# A helical minibinder against a HAD-superfamily hydrolase

The target is a HAD-superfamily hydrolase (subfamily IA, variant 3) from Desulfovibrionaceae, or possibly one domain of it. The binding site spans helices, a strand and neighbouring loops.

Target sequence: MQAIGESGCRIGTVFFDFGGVLAEEGFREGLIAIAEEAGRDPAAIVPVAYEMAWSTGFVVGGCDEAGFWEAFRRATGIARSDADLTEAVLSRFTPRPFLFNVADAAREMGLGTAILSDQTEWLARLDARLGVFSHFDAVFNSCEHGVSKRDRAFFDLALAAMDARAGTSLFIDDAPRNTALAASLGFHTILYRDEASFFTELAAVCPPLGATHV

Starting minibinder, 70 residues: NRMLRRLIARVAAQIKALENAEGLTPSDMEALGEDIRKYLASVPGGRAKMLRLLKASLPILQRQLAKREQ

Predicted complex (target, then binder):
């Protein structure tokens, strides 16, 4: 148990979303590019692919990449290989280095740190490319656990595994639905929008971490 | 990675506690922690669900530790 309160810091554990927080959301950006390269309207393609990631079970480990792209091709008529489609997505997860600096600083202070993400088998491949996991004590990926942030059980699992309590944990996510659920469970939350607002909100819950903003 | 090793041991203890066929002892209740106990009290069928989730999580955390210790 860290010395919560001695520095004004109100949290002992930080949970980071990956897509849209630690990195730009390459799934969305990749699908936009896929649609445009196929001469299709992204507004007609992207929502379909998002729905399929859930309905096929890809996000919770119910199918693999091949099953997902087969369903995608069938629904959209876009006839590209799995490798081309996956590369379009994975290449667009651009890390946000300042957030990795925050995670490193939190660990140096003795806080627990974890990724808590609704992702697919692709997260492990992104780690191989980008060196993501080494910055965190643990990684909770929905596809590996068979449960997503749509279910409180994923938050309860992550708290239990981290020996953490919601009331002394910070959850950072760019999806209002996810931060709302976490808040209802007692988490401190930050709805990620941009770097400046993030550090303002971070300083309010943990001044030493907020001070890492250069 | 002493933190990750501690987390693995905690998850293992929680699994053992939830599998106890004789019911939860005071030691089992301590091992589960407050958040799991609250979940079990408020979610029908939550014991079986949480046990499955923790069992799935253990090897995942063990693989993460193994990669870091190589």
């Amino acid at each position: 148990m860290q010395a919560i309160g001695e520095s004004g810091c109100r949290i002992g554990t930080v949970f980071f979303d990956f897509g849209g927080v630690l990195a730009e959301e390459g799934f969305r950006e990749g699908l936009i590019a896929i649609a445009e390269e196929a001469g299709r309207d992204p507004a007609a393609i992207v929502p379909v692919a998002y729905e399929m990631a859930w309905s096929t079970g890809f996000v919770v480990g119910g199918c693999d990449e091949a099953g997902f792209w087969e369903a995608f091709r069938r629904a959209t008529g876009i006839a590209r290989s799995d490798a081309d489609l996956t590369e379009a997505v994975l290449s667009r997860f651009t890390p946000r280095p300042f957030l990795f600096n925050v995670a490193d600083a939190a660990r140096e202070m003795g806080l627990g740190t974890a990724i808590l993400s609704d992702q697919t088998e692709w997260l492990a491949r992104l780690d191989a490319r980008l060196g993501v996991f080494s910055h965190f004590d643990a990684v909770f990926n929905s596809c590996e656990h068979g449960v997503s942030k749509r279910d409180r059980a994923f938050f309860d699992l992550a708290l239990a595994a981290m020996d953490a309590r919601a009331g002394t944990s910070l959850f950072i996510d760019d999806a209002p639905r996810n931060t709302a659920l976490a808040a209802s469970l007692g988490f401190h939350t930050i709805l990620y929008r941009d770097e400046a607002s993030f550090f303002t909100e971070l300083a309010a819950v943990c001044p030493p971490l907020g001070a890492t903003h250069v | 990675n002493r933190m990750l090793r501690r987390l693995i041991a905690r998850v293992a203890a929680q699994i053992k506690a939830l599998e106890n066929a004789e019911g939860l002892t005071p030691s089992d209740m301590e091992a589960l922690g407050e958040d799991i106990r609250k979940y079990l009290a408020s979610v029908p069928g939550g014991r079986a669900k949480m046990l499955r989730l923790l069992k799935a999580s253990l090897p995942i955390l063990q693989r993460q530790l193994a990669k870091r210790e190589q």

Target residues V147, A153, L157, A160, A161 and M162 form a nonpolar surface. It is bordered by the strand from A138 to F140 and by polar residues including D137, E144, H145, R152 and D156. The binder meets this site with helices 1, 3 and 4.

All structures and effects here are computed from predicted interfaces, not measured. Each mutant is made from the template, the best design so far, and compared with it. Mutations always refer to the binder.

## The nonpolar centre and its surroundings

With L53M+L61W, the binder is predicted to bind the target far less tightly. In the template, L53 rests against target V147 and L157, while binder L61 only grazes target A138. The mutant cannot be placed reliably and is dropped. Flexible methionine may fit worse than leucine, or tryptophan may be too large, but the pair does not separate these possibilities.

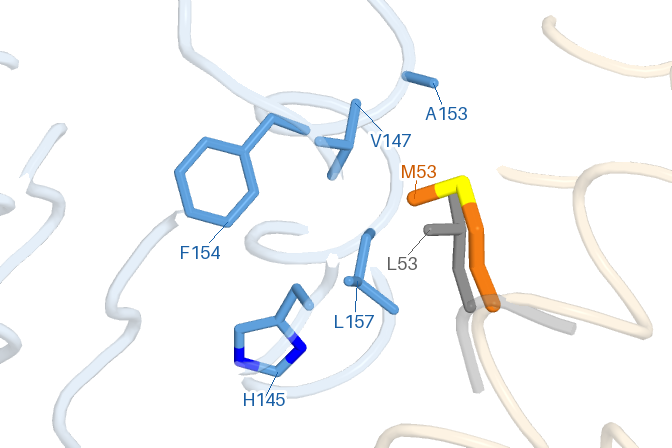
L53M near target V147, A153 and L157, with the old side chain gray, the new one orange and target residues blue. Here and below, any dashes link polar atoms that lie close in one sampled model; the text counts only contacts that most of the models share.

Given S42T, binding is expected to be essentially unaltered. Serine and threonine both just brush target R152, so the extra methyl group apparently has little to act on. The template keeps serine.

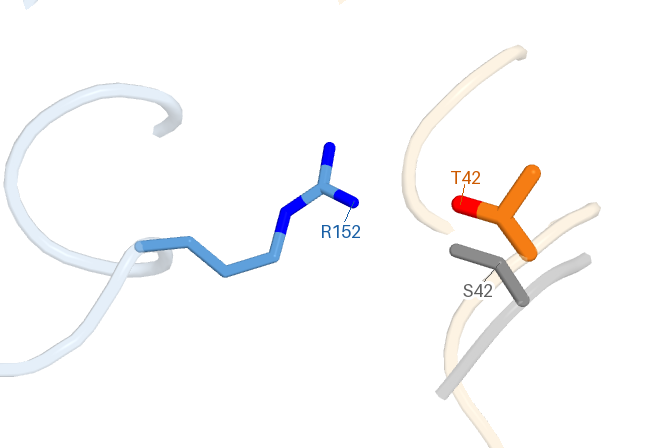
S42T beside target R152.

L4W likely makes a far poorer binder than the template. Binder L4 makes only glancing contact with target D137, and tryptophan leaves no dependable model of the complex. Light contact may not mean room for an indole ring. Leucine stays.

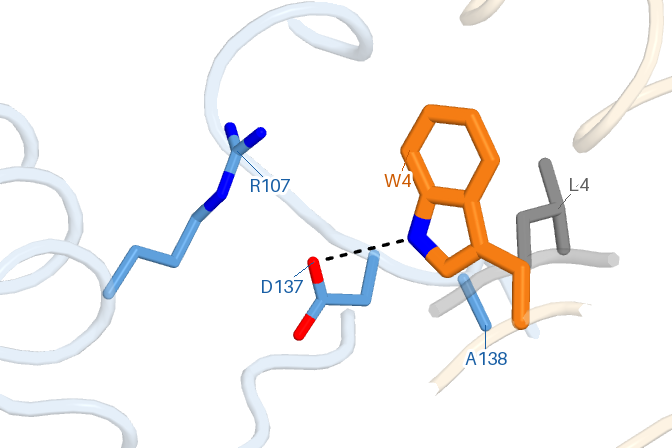
L4W with target R107, D137 and A138.

D35I seems to hurt predicted binding severely. Binder D35 lightly touches target L159 and the stretch from A164 to A166, whereas the mutant has no trustworthy placement. A branched, nonpolar side chain may suit this partly polar edge badly. The template is unchanged.

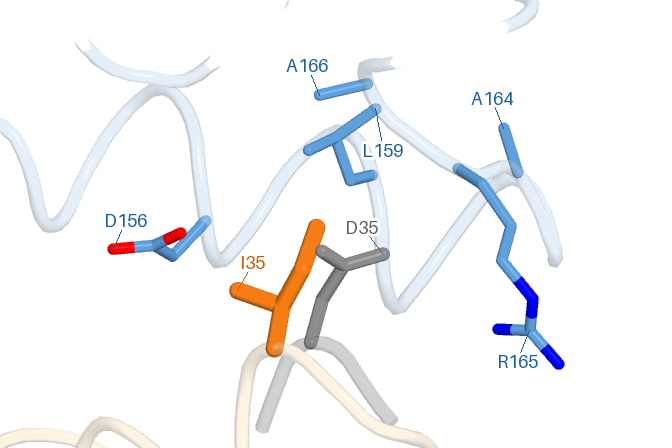
D35I laid onto the template's pose, near target D156, L159 and R165.

With L53V, the modelled binder holds the target far less tightly, and its position becomes uncertain. Valine is one carbon shorter than leucine and plausibly cannot reach target V147 and L157 as well. L53 is retained.

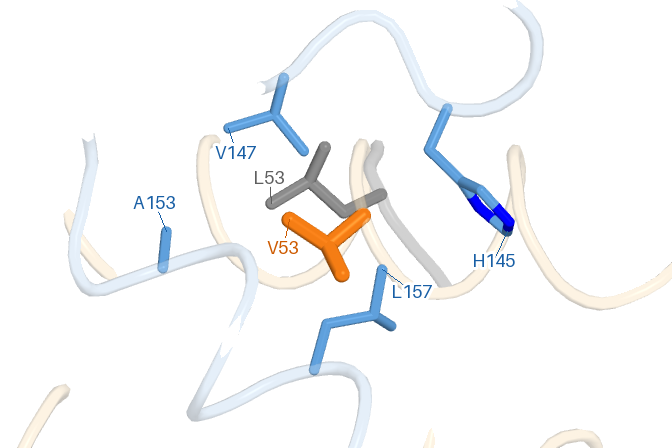
L53V laid onto the template's pose, facing target V147, A153 and L157.

## Helix 4 and its neighbouring helices

Given A56K, the expected binding is greatly improved. Alanine has no consistent partner, but lysine lies against target H145, and binder S42 gains a hydrogen bond to target R152. Lysine's long hydrocarbon stem probably extends the contact surface while its charged tip stays in water. This mutant becomes the template.

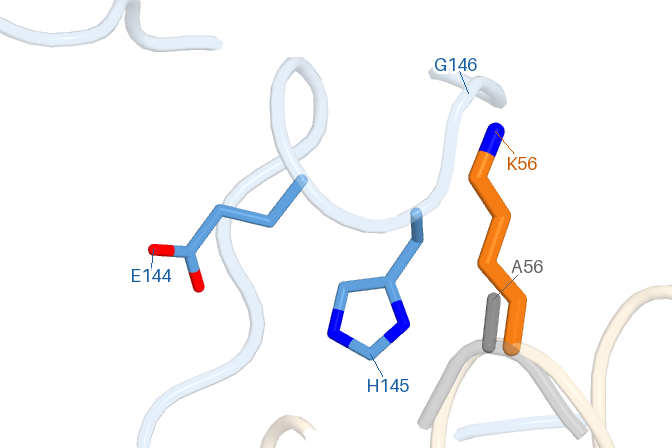
A56K beside target E144, H145 and G146.

L4H+Q14M is predicted to be on par with the template. Where leucine skims target D137 and A138, histidine hydrogen-bonds to the D137 backbone and sits against A138. Methionine keeps glutamine's packing on target A160 but loses its hydrogen bond to that backbone. Elsewhere, binder D35 gains a bond to the target A166 backbone, binder I36 meets target D156, and the bond from binder S42 disappears. Gains and losses may cancel, and neither mutation is kept.

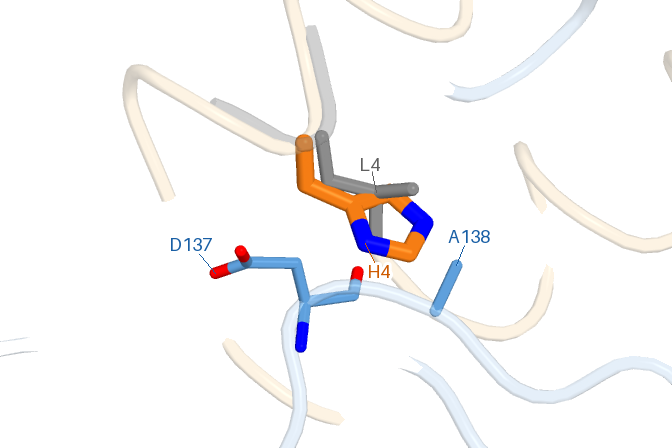
L4H with target D137 and A138.

Y39S+M50K appears highly damaging to computed binding. The template's Y39 covers target R152, A153 and D156, and its M50 lies on target D156 and L157. No reliable complex emerges for the mutant, which is discarded. Losing the ring, putting a charge beside nonpolar L157, or both could be responsible.

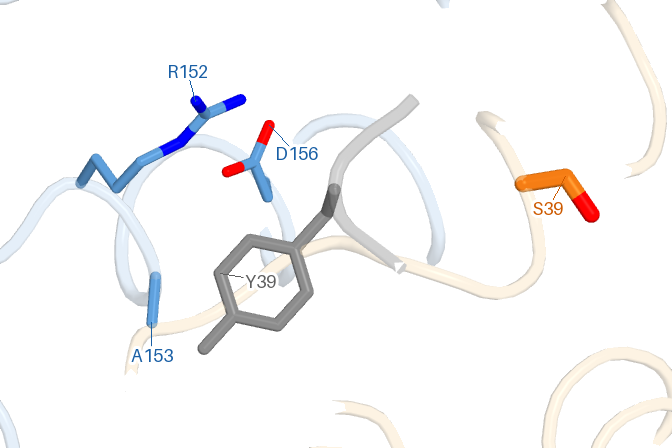
Y39S laid onto the template's pose, by target R152, A153 and D156.

With L53I, predicted binding is far weaker, and no well-defined bound position remains. Isoleucine matches leucine in size and hydrophobicity but branches closer to the backbone. Together with the valine result, this suggests that target V147 and L157 select for leucine's shape. The template again keeps L53.

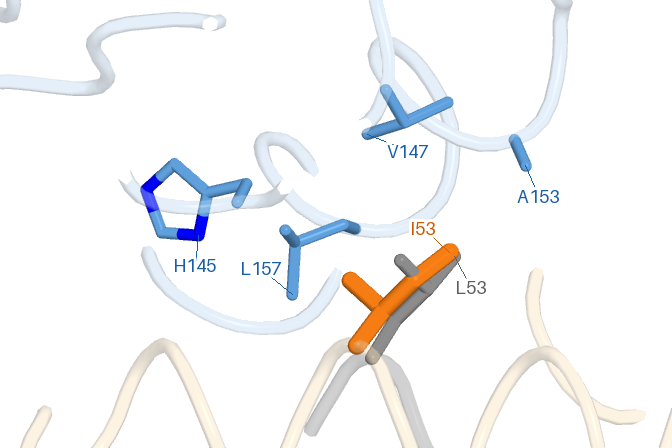
L53I among target H145, V147, A153 and L157.

## The rim and the target's exposed backbone

Given D35S, binding is expected to improve. Serine preserves aspartate's contact with target L159 and adds a hydrogen bond to the target A160 backbone, although binder S42 loses its bond to target R152. A small hydroxyl side chain can approach the backbone closely, and removing a negative charge near target D156 may also help. D35S joins the template.

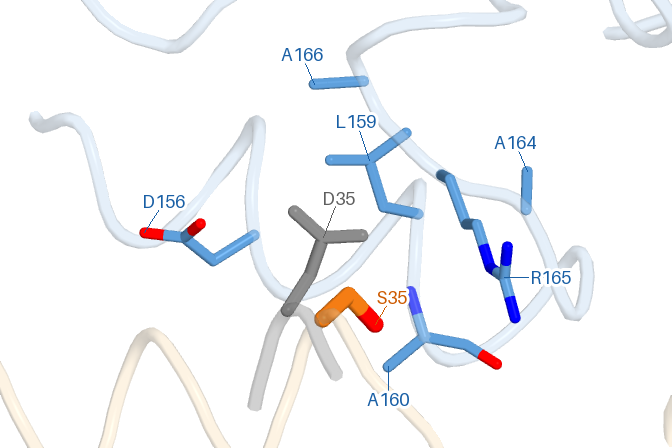
D35S with target D156, L159 and A160.

M3N+Q64F likely gives a much poorer binder. In the template, M3 leans on target D137, while binder Q64 both touches target V139 and hydrogen-bonds to its backbone. Phenylalanine's side chain cannot make that bond, and asparagine offers less nonpolar surface than methionine. The mutant lacks a credible bound structure, and neither mutation can be singled out. Both are dropped.

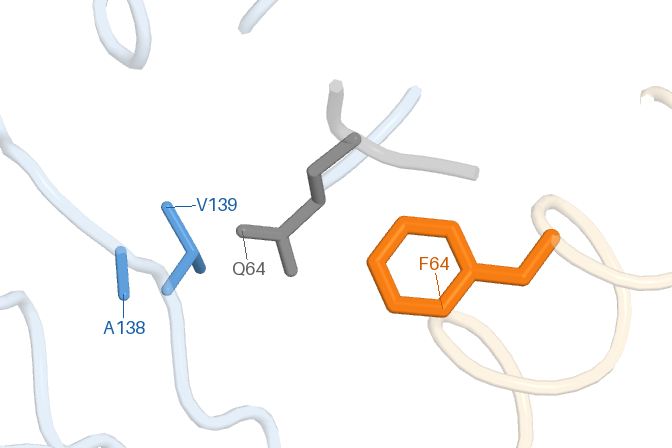
Q64F laid onto the template's pose, beside target A138 and V139.

R68K seems not to matter for predicted binding. Lysine keeps arginine's hydrogen bonds to the backbone of target F133 and F136, loses the one to D137, and remains near the similarly charged target R107. Binder Y39 and L61 pick up contacts with target R152 and F140, respectively, without evident net benefit. Arginine stays.

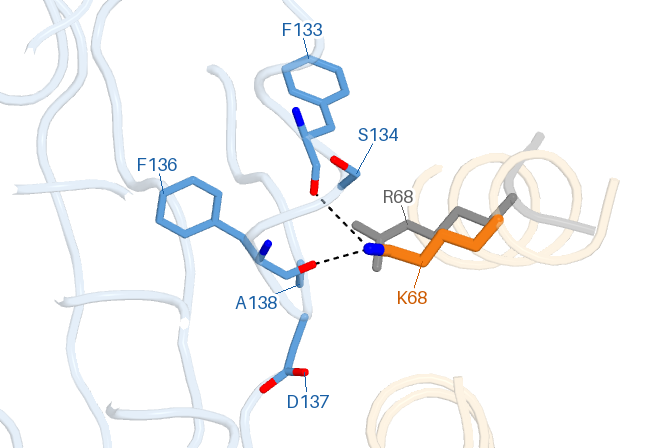
R68K near target F133, F136 and D137.

With L7I+I60S, the binder is predicted to bind more tightly. Binder I7 reaches target D137 and A161 as well as leucine's partner, M162. Binder S60 stays against target E144 but gives up H145. Elsewhere, binder R10 trades its salt bridge with target D163 for a bond to the A161 backbone, and binder S35 gains packing and a backbone bond at target D156. Binder V43 and M50 lose contact with target R152 and D156, respectively.

Helix 1 may sit more snugly, and serine may suit acidic E144 better than isoleucine does. The gain belongs to the pair, and both mutations enter the template.

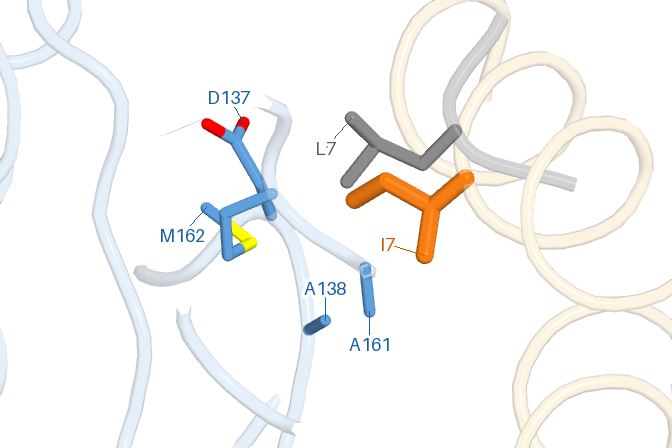
L7I with target D137, A161 and M162.

## Along the target helix from R152 to M162

Given Y39V+M50F, the expected binding is diminished. Valine retains only target D156 among tyrosine's partners, losing R152 and A153. Phenylalanine keeps methionine's contact with target L157 and exchanges A153 for D156 and A160, while binder S35 loses its hold on D156. The new ring apparently does not make up for these losses, though either mutation could be at fault. Neither is kept.

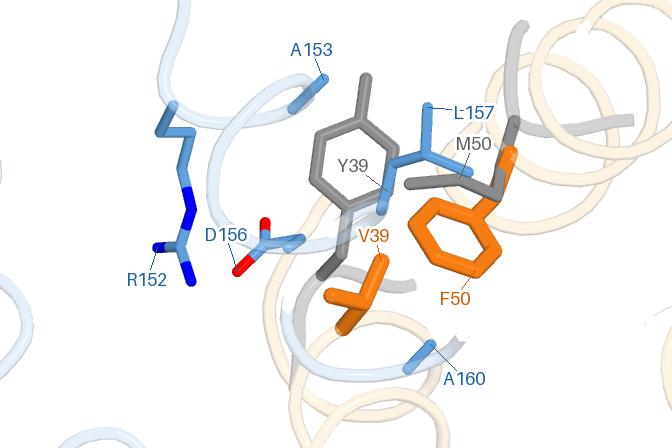
Y39V+M50F along target R152, A153, D156, L157 and A160.

Q14Y+R63A likely binds about as well as the template. Tyrosine reproduces glutamine's packing and backbone hydrogen bond at target A160, while alanine removes a salt bridge to target E144. That bridge may contribute little, unless tyrosine offsets its loss. The template stands.

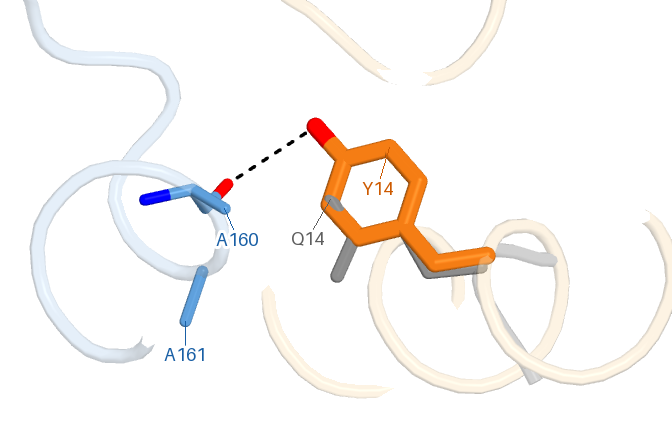
Q14Y beside target A160 and A161.

S35M seems to hurt modelled binding. Methionine lies against target D156, L159 and A160 but loses serine's hydrogen bonds to the D156 and A160 backbone. Binder M50 and L53 gain contacts, whereas binder Q14 loses its packing on target A160, and binder Y39 loses target R152 and A153. The larger group probably unsettles its neighbours as well as removing the bonds. Serine remains.

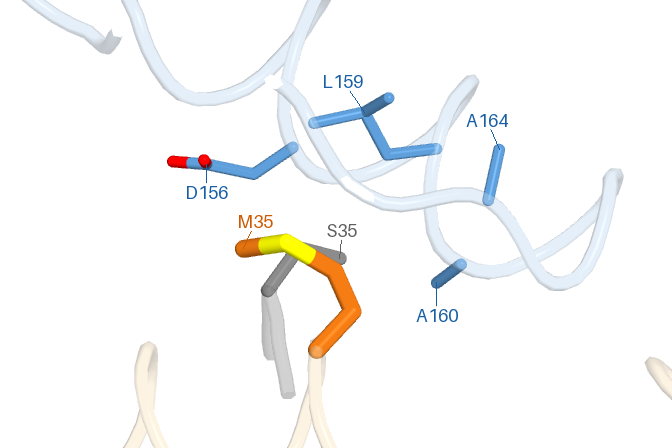
S35M with target D156, L159, A160 and A164.

## Peripheral contacts of helices 1 and 4

With R5K+Q14M, the binder is predicted to bind about as tightly. Neither residue at position 5 engages the target steadily. Methionine again touches target A160 without glutamine's hydrogen bond, and binder R10 regains its salt bridge to target D163. The bond from position 14 appears replaceable, but the mutant is not adopted.

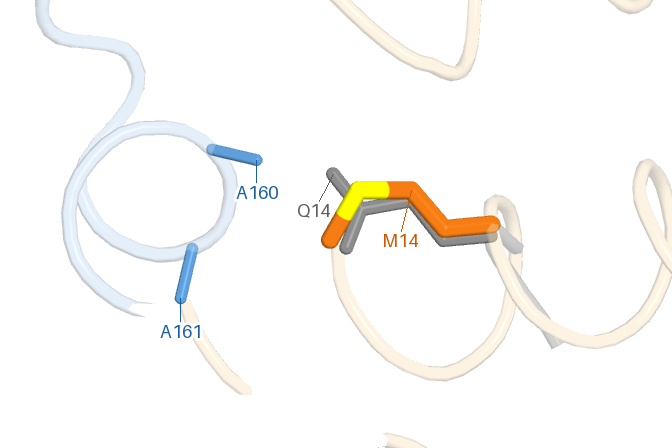
Q14M beside target A160 and A161.

Given R68D, the expected binding is about the same. Arginine's hydrogen bonds to the backbone of target F133 and F136 vanish, and aspartate finds no lasting partner. These bonds near the binder's end may be worth little against competition from water. The template keeps R68.

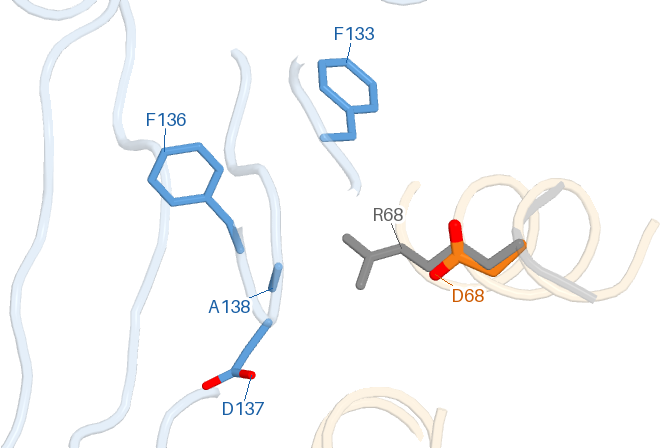
R68D near target F133, F136 and D137.

## The interface as a whole

The best design carries L7I+D35S+A56K+I60S and is predicted to bind far better than the starting design, with a confidently modelled interface.

Its sequence: NRMLRRIIARVAAQIKALENAEGLTPSDMEALGESIRKYLASVPGGRAKMLRLLKKSLPSLQRQLAKREQ

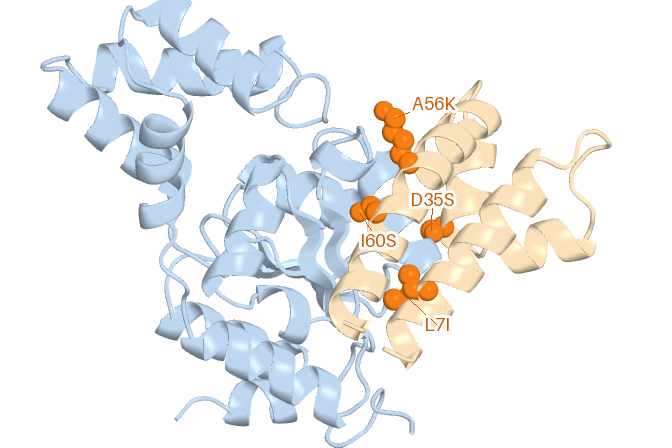
The whole final complex, with the target pale blue, the binder pale orange and side chains that differ from the start as orange spheres.

The predictions favor leucine at binder position 53, fitted against target V147 and L157. They also favor lysine at 56, long enough to reach target H145, and a small, neutral hydrogen-bonding residue at 35, where serine meets the backbone of target D156 and A160. Isoleucine at 7 and serine at 60 are favored as a pair. Binder Y39 and M50 along the target helix, and binder M3 and Q64 near the strand, are worth preserving, although that evidence also comes from paired mutations.

Binder positions 5, 14, 42, 63 and 68 tolerate the substitutions tried, some of which remove a hydrogen bond or salt bridge. The predictions argue against valine or isoleucine at 53, larger nonpolar side chains at 35, and tryptophan at 4. On this surface they reward side chains of suitable shape and reach more than added hydrophobic bulk.